Researcher: The starting design is a nanobody against a thioredoxin-like fold domain-containing protein from the Asgard group. How does it sit?

Target: MSPGENTRTEKILYLVTQPGCVNCPAAKAVVEEAFEDTDIPVETINLQEMDDDLEFRLLEEQVFIASTPSIIVDNGGDLKLLYSGEVPTVDGIRRELGVA

Starting nanobody: EVQLVESGGGLVQPGGSLRLSCAASGFTFSKRLMSWVRQAPGKGLEWVATINHDGSRIDYVDSVKGRFTISRDNAKKSLYLQMNSLRAEDTAVYYCARGYLFIINYEYRGQGTLVTVSS

Folding the sequences together gives this model.
């Protein structure tokens, strides 16, 4: 890997939820199935109790969460919103993360 | 129940100063990231500043950097915005908000305090 590339060898996937979110259980099931046989950690986060260091990182990266469920990948410190307000397919999200 | 009550707004001349306060209740204030946002007449919400739980990380919108200072007092469950060198474009209703993600949780902001910068 060249100097200056983000070379973190692992990804973390955040599923952002909130109380009363109708589609959040389905999204949780999808991400759990999609990555159960991978070494990608999946963390479910209650929007109302989000760790303030993560929330500040979202601000710094200009990642805006407009709805739940939201699915965010942390790739070596770079945050990217993959899905907002929708339930992806297992194959779709696996492809996005390069594990398909 | 989360409650946020802003105060300290008023009419001030360009170049003047105001200090806004926000009293918080109904949540663990000392563990939450807090923000100021504003809404100019006829405009949408604009993020102004954010401070993390212990004040170790702070960020501002570029237009207020060097003029505004966000601070908090966790013992008093209070958030502050010191506004110096005020300009006409700072005229807005200022809202205290819990977190950066205030837009999808509208109830996590107060009723606002009006700041008018005019001759």
């Amino acid at each position: 890997m060249s100097p200056g590339e983000n070379t973190r060898t692992e990804k973390i996937l955040y599923l952002v939820t909130q109380p009363g979110c109708v589609n959040c259980p389905a999204a949780k099931a999808v991400v759990e199935e999609a990555f159960e046989d991978t070494d990608i950690p999946v963390e479910t986060i209650n929007l109302q109790e989000m760790d303030d260091d993560l929330e500040f990182r979202l601000l710094e990266e200009q990642v805006f969460i407009a709805s739940t469920p939201s699915i965010i990948v942390d790739n070596g410190g770079d945050l990217k919103l993959l899905y907002s307000g929708e339930v992806p397919t297992v194959d779709g999200i696996r492809r996005e993360l390069g594990v398909a | 129940e989360v409650q946020l009550v802003e105060s300290g707004g008023g009419l001030v001349q360009p170049g003047g100063s105001l200090r806004l306060s926000c009293a918080a209740s109904g949540f663990t204030f000392s563990k939450r990231l807090m923000s100021w946002v504003r809404q100019a007449p006829g405009k949408g919400l604009e993020w102004v500043a954010t401070i993390n739980h212990d004040g170790s990380r702070i960020d501002y919108v570029d237009s207020v950097k060097g003029r505004f200072t966000i601070s908090r007092d966790n013992a008093k469950k209070s958030l502050y915005l010191q506004m110096n060198s005020l300009r006409a474009e700072d005229t807005a209703v200022y809202y205290c908000a819990r977190g950066y993600l205030f837009i999808i949780n509208y109830e996590y902001r107060g009723q606002g305090t009006l700041v008018t910068v005019s001759s």

Modeller: Numbering each chain sequentially, binder L33, T50 and R57 gather around F56 on a target helix rich in acidic residues, while CDR3 reaches the neighbouring loops. All structures and binding effects here are model predictions, and experiments might show otherwise.

Researcher: The first round is T50W/N105H. Binder T50 rests on target F56 and L59, and N105 grazes target L47. Is binding tightened or loosened?

Modeller: Loosened, by the prediction. No reliable pose emerges. Tryptophan may crowd the helix, but either mutation could be responsible.

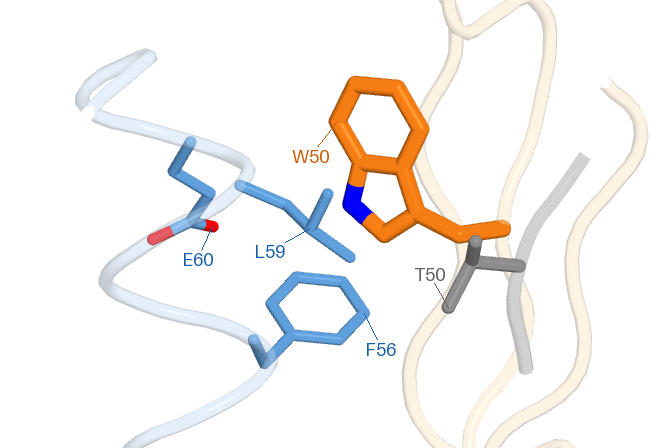
T50W beside target F56, L59 and E60, with the old side chain gray, the new one orange and target residues blue. Only one of the repeated predictions is pictured each time, with dashes for its possible hydrogen bonds; some don't hold up in repeat predictions, and the text doesn't count them.

Researcher: R57L/N105Q changes N105 again, along with the arginine that touches target F56 and forms a salt bridge with E60. Does it lose or gain affinity?

Modeller: It loses predicted affinity. The pose is uncertain, so the missing charge is only a suspect.

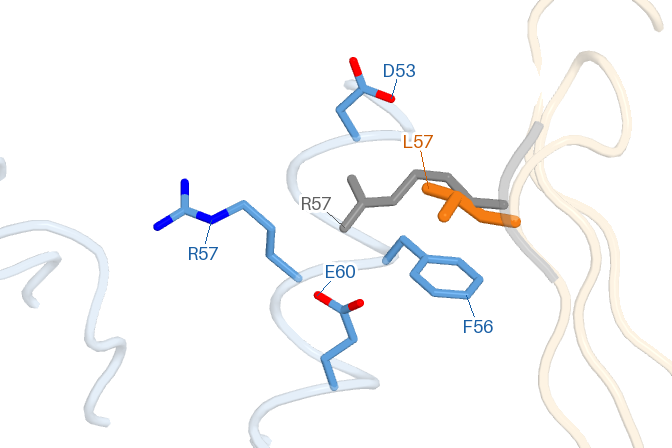
Binder R57L beside the target's D53, F56, R57 and E60.

Researcher: Binder Y108 lies against target Q48 and hydrogen-bonds to it. True or false: Y108I would cost some binding.

Modeller: False; modelled binding is about the same, and the starting design stays. Isoleucine makes no lasting contact, suggesting that the Q48 interaction is dispensable.

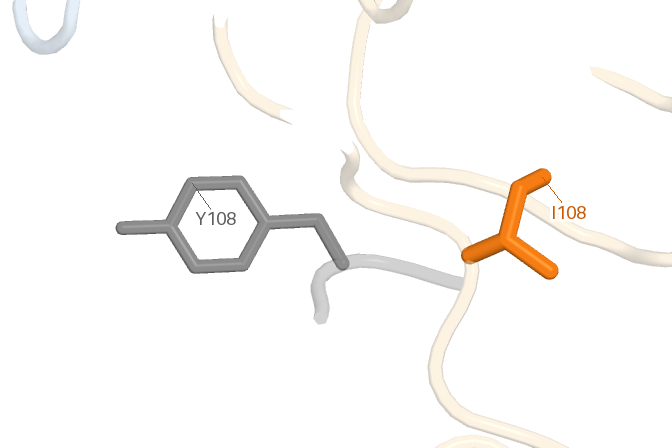
Y108I, with the old binder laid onto the new pose and no target residue near enough to draw.

Researcher: Binder N52 only brushes target D52, D53 and F56. Does N52Q tighten or loosen binding?

Modeller: Seemingly neither in the model, so it is not kept. The longer glutamine hydrogen-bonds to both aspartates, but binder D59 leaves target F56, perhaps cancelling the benefit.

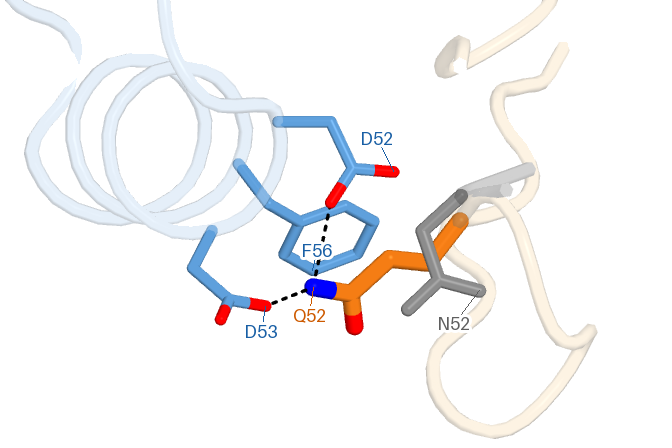
N52Q beside target D52, D53 and F56.

Researcher: Binder L101 nestles among target L47, M50, E55 and I65, with its backbone bonded to E55. Does L101R lose or gain affinity?

Modeller: It is predicted to lose affinity. There is no dependable pose, though a long, charged side chain may suit that largely greasy patch poorly.

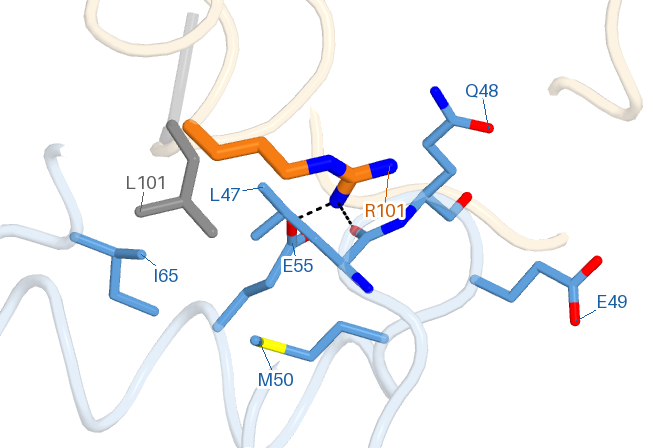
L101R beside target L47, M50, E55 and I65.

Researcher: Y100Q/L101G/F102M changes that leucine and both neighbours. Binder Y100 touches target E55, L58 and L59 and hydrogen-bonds to E55 and the V63 backbone, while F102 has no stable contact. True or false: this costs binding.

Modeller: False; predicted binding improves, making this the best design so far. Q100 keeps both bonds and adds one to the target's I65 backbone, while G101 lets go. Binder Q100, M102 and W47 all meet target F64. Glycine may let the loop resettle, but no single mutation can take the credit.

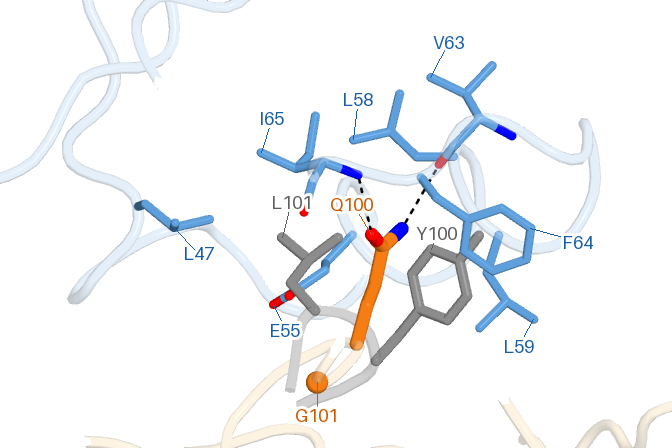
Y100Q and L101G beside target E55, L59, V63, F64 and I65.

Researcher: R57F/Q100H replaces that new glutamine and binder R57, which now pairs with target D53 and E60. Is binding tighter or looser?

Modeller: Much looser, as computed. No trustworthy pose shows why, although phenylalanine cannot form either salt bridge and histidine may fit differently.

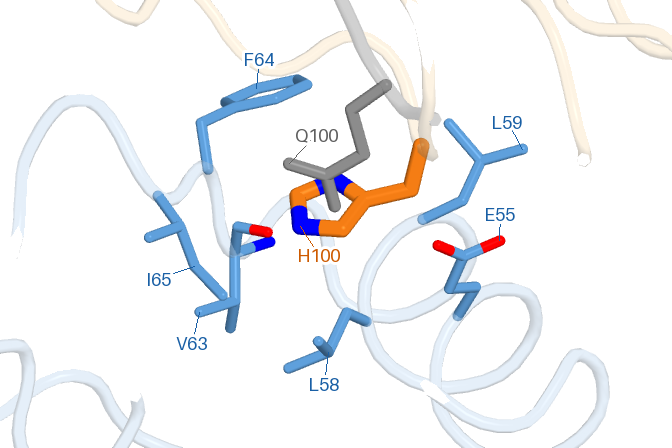
Q100H beside target E55, V63, F64 and I65.

Researcher: N52Q returns, now on the triple mutant, where binder N52 skims target D52 and F56. Is affinity lost or gained?

Modeller: Gained, in the prediction, and the mutation is carried forward. Q52 hydrogen-bonds to target D52 and D53 and leans on F56. This time binder D59 loses no contact, which may explain why the same mutation fares differently.

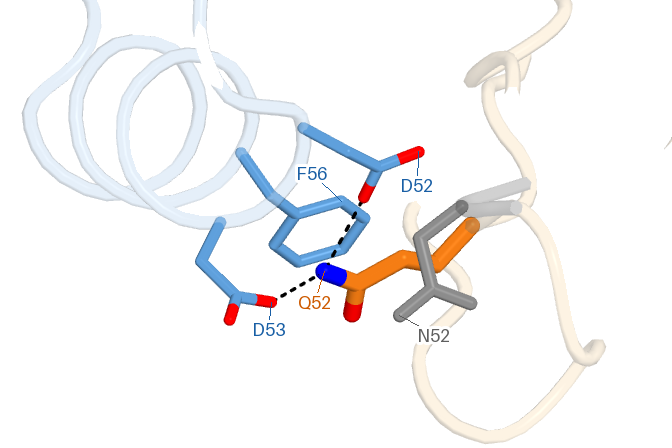
N52Q beside target D52, D53 and F56.

Researcher: Binder S35 has no regular partner, while H53 touches target D52 and bonds to it through its own backbone. True or false: S35P/H53K costs binding.

Modeller: False; modelled binding rises, and both are kept. K53 forms a salt bridge with target D52, P35 meets target L59, and binder M102 gains target L47, A66 and S67. Charge pairing, nonpolar packing or both could account for it.

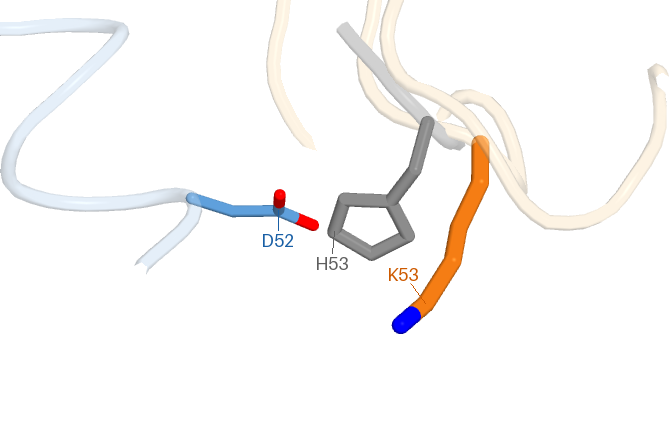
H53K beside target D52.

Researcher: Binder L33 sits against target D52, E55 and F56. With L33K, is binding tightened or loosened?

Modeller: Greatly loosened, the model says. Lysine pairs with target E55, but the pose shifts. Binder P35, T50 and Q52 lose helix contacts, and binder D62 approaches the like-charged target E60. One salt bridge apparently cannot repay the disrupted fit.

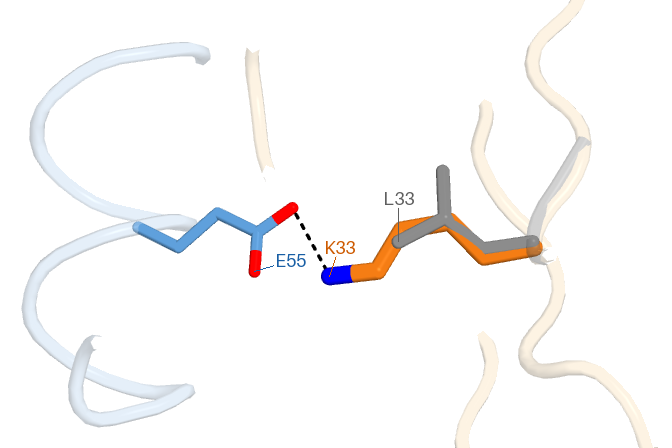
L33K beside target E55, with the old binder laid onto the new pose.

Researcher: Binder R57 still bridges target D53 and E60 and lies on F56. Does R57L alone lose or gain affinity?

Modeller: It loses computed affinity. Leucine still touches F56, but both bridges go, and binder L33 and Q52 lose contacts too. Packing without the charge seems insufficient.

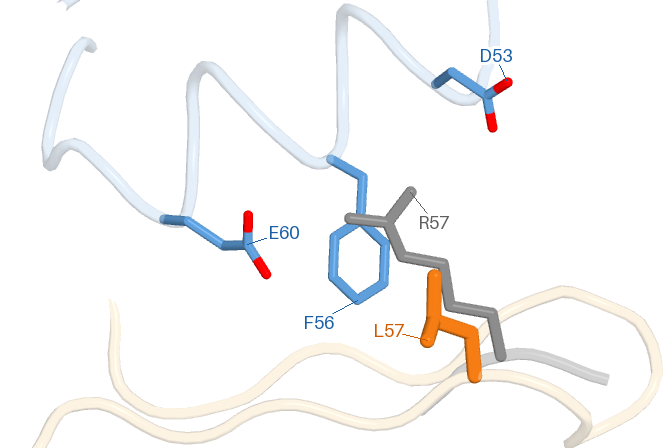
R57L beside target D53, F56 and E60.

Researcher: In the best design so far, binder Y108 has no persistent contact with the target. True or false: Y108I now costs binding.

Modeller: True, predicted binding falls. Isoleucine makes no contact either, yet binder L45 loses target F64 and binder M102 loses target L47. The effect is presumably indirect, perhaps through how CDR3 is supported.

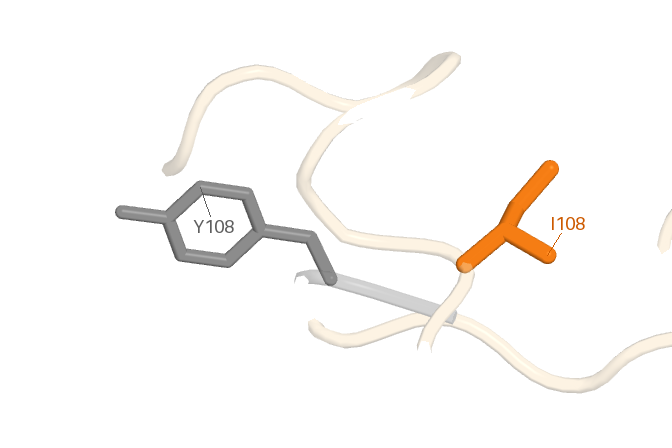
Y108I, with the old binder laid onto the new pose and no target residue within drawing range.

Researcher: Binder Q100 now touches target Q48 and hydrogen-bonds to E55 and the M50 backbone. Does the reversion Q100Y tighten or loosen binding?

Modeller: It loosens it in the model. Tyrosine touches more of the target and bonds to its V63 and I65 backbone instead of M50, but binder W47, Q52 and M102 lose contacts. Accommodating the ring may cost more elsewhere than it earns locally.

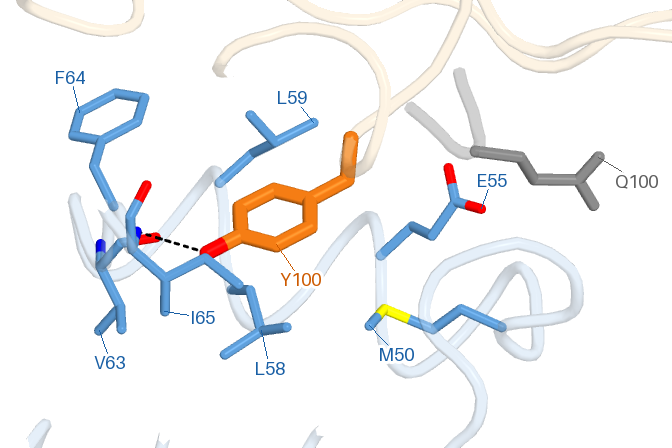
Q100Y beside target M50, E55, V63 and I65, with the old binder laid onto the new pose.

Researcher: R57F alone puts a ring where arginine meets target D53, F56 and E60. Is affinity lost or gained?

Modeller: Predicted affinity drops sharply. Phenylalanine touches F56 without the salt bridges, and binder D59, Q100 and M102 lose contacts. Taken with leucine, this suggests that the position needs its positive charge.

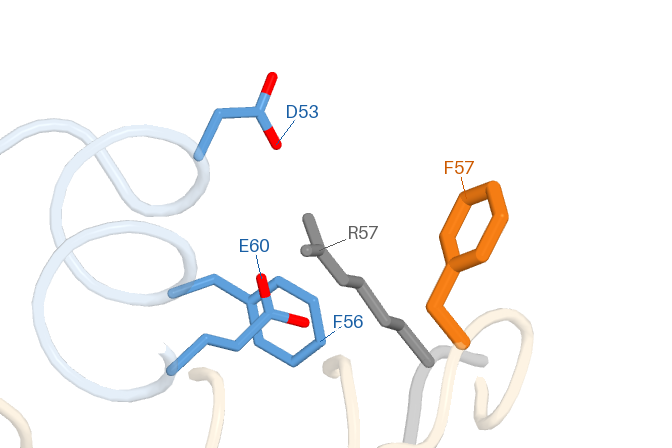
R57F beside target D53, F56 and E60.

Researcher: Binder I104 rests on target F64 and A66. True or false: I104G would cost binding.

Modeller: False; it gains modelled binding and becomes the best design so far. Binder I103 and G104 both form backbone-to-backbone hydrogen bonds with target I65, and binder N105 settles on target A66. Removing the side chain probably lets the two main chains draw together.

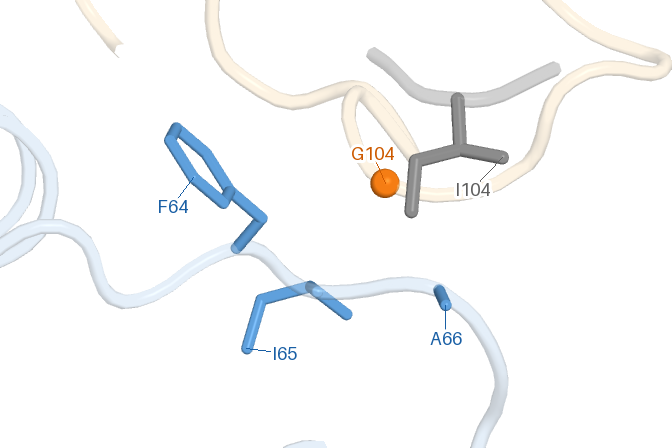
I104G beside target F64, I65 and A66.

Researcher: Binder Q100 lies against target Q48 and E49, still bonded to M50 and E55. With Q100L, is binding tightened or loosened?

Modeller: Loosened considerably, by the prediction. Leucine finds nonpolar partners in target M50, L58, L59 and I65 but cannot hydrogen-bond through its side chain, and binder N105 loses target A66. As with tyrosine, extra packing seems a poor substitute for glutamine's slender, polar reach.

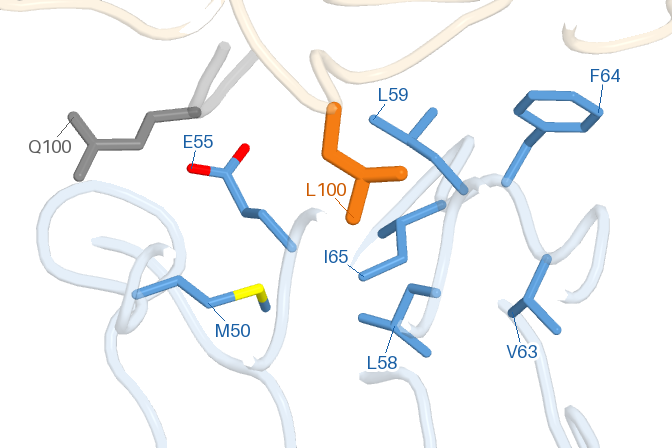
Q100L beside target M50, L58, L59 and I65, with the old binder laid onto the new pose.

Researcher: Binder Q52 bonds to target D52 and touches F56, while N105 bonds to the target's A66 backbone. Does Q52N/N105A lose or gain affinity?

Modeller: It is expected to lose affinity. N52 keeps only F56, A105 hardly reaches target I65 and A66, and binder K53 loses its salt bridge. Both shorter side chains give up hydrogen bonds, so either could contribute.

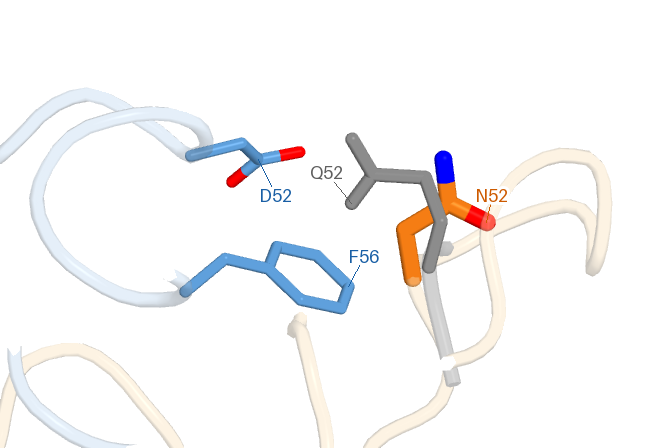
Q52N beside target D52 and F56.

Researcher: Which design comes out best overall?

Modeller: The one carrying S35P/N52Q/H53K/Y100Q/L101G/F102M/I104G. It is predicted to bind far better than the start, with a confidently modelled interface.

Its sequence: EVQLVESGGGLVQPGGSLRLSCAASGFTFSKRLMPWVRQAPGKGLEWVATIQKDGSRIDYVDSVKGRFTISRDNAKKSLYLQMNSLRAEDTAVYYCARGQGMIGNYEYRGQGTLVTVSS

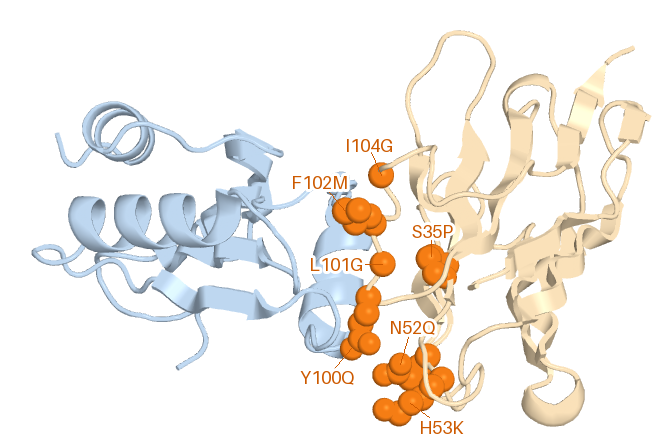
The whole final complex, with the target pale blue, the binder pale orange and side chains that differ from the start as orange spheres.

Researcher: What does this target want from a binder?

Modeller: Along its helix, the predictions favor charged and polar partners for the acids: binder R57 for target D53 and E60, and binder Q52 and K53 for target D52. Target F56 and L59 are covered by uncharged side chains, binder L33, P35, T50 and W47, although P35 and K53 are only assessed together.

At the target's loops, they favor a CDR3 that hydrogen-bonds to the backbone: glutamine at 100 for M50, glycine at 104 to approach I65, and asparagine at 105 for A66. Binder M102 packs alongside, and framework L45 and W47 cover target F64.

They disfavor hydrophobic replacements at binder 57, tyrosine or leucine at 100, and positive charge in place of L33 or L101, however acidic the neighbourhood. They also favor keeping Y108, which appears to help without touching the target.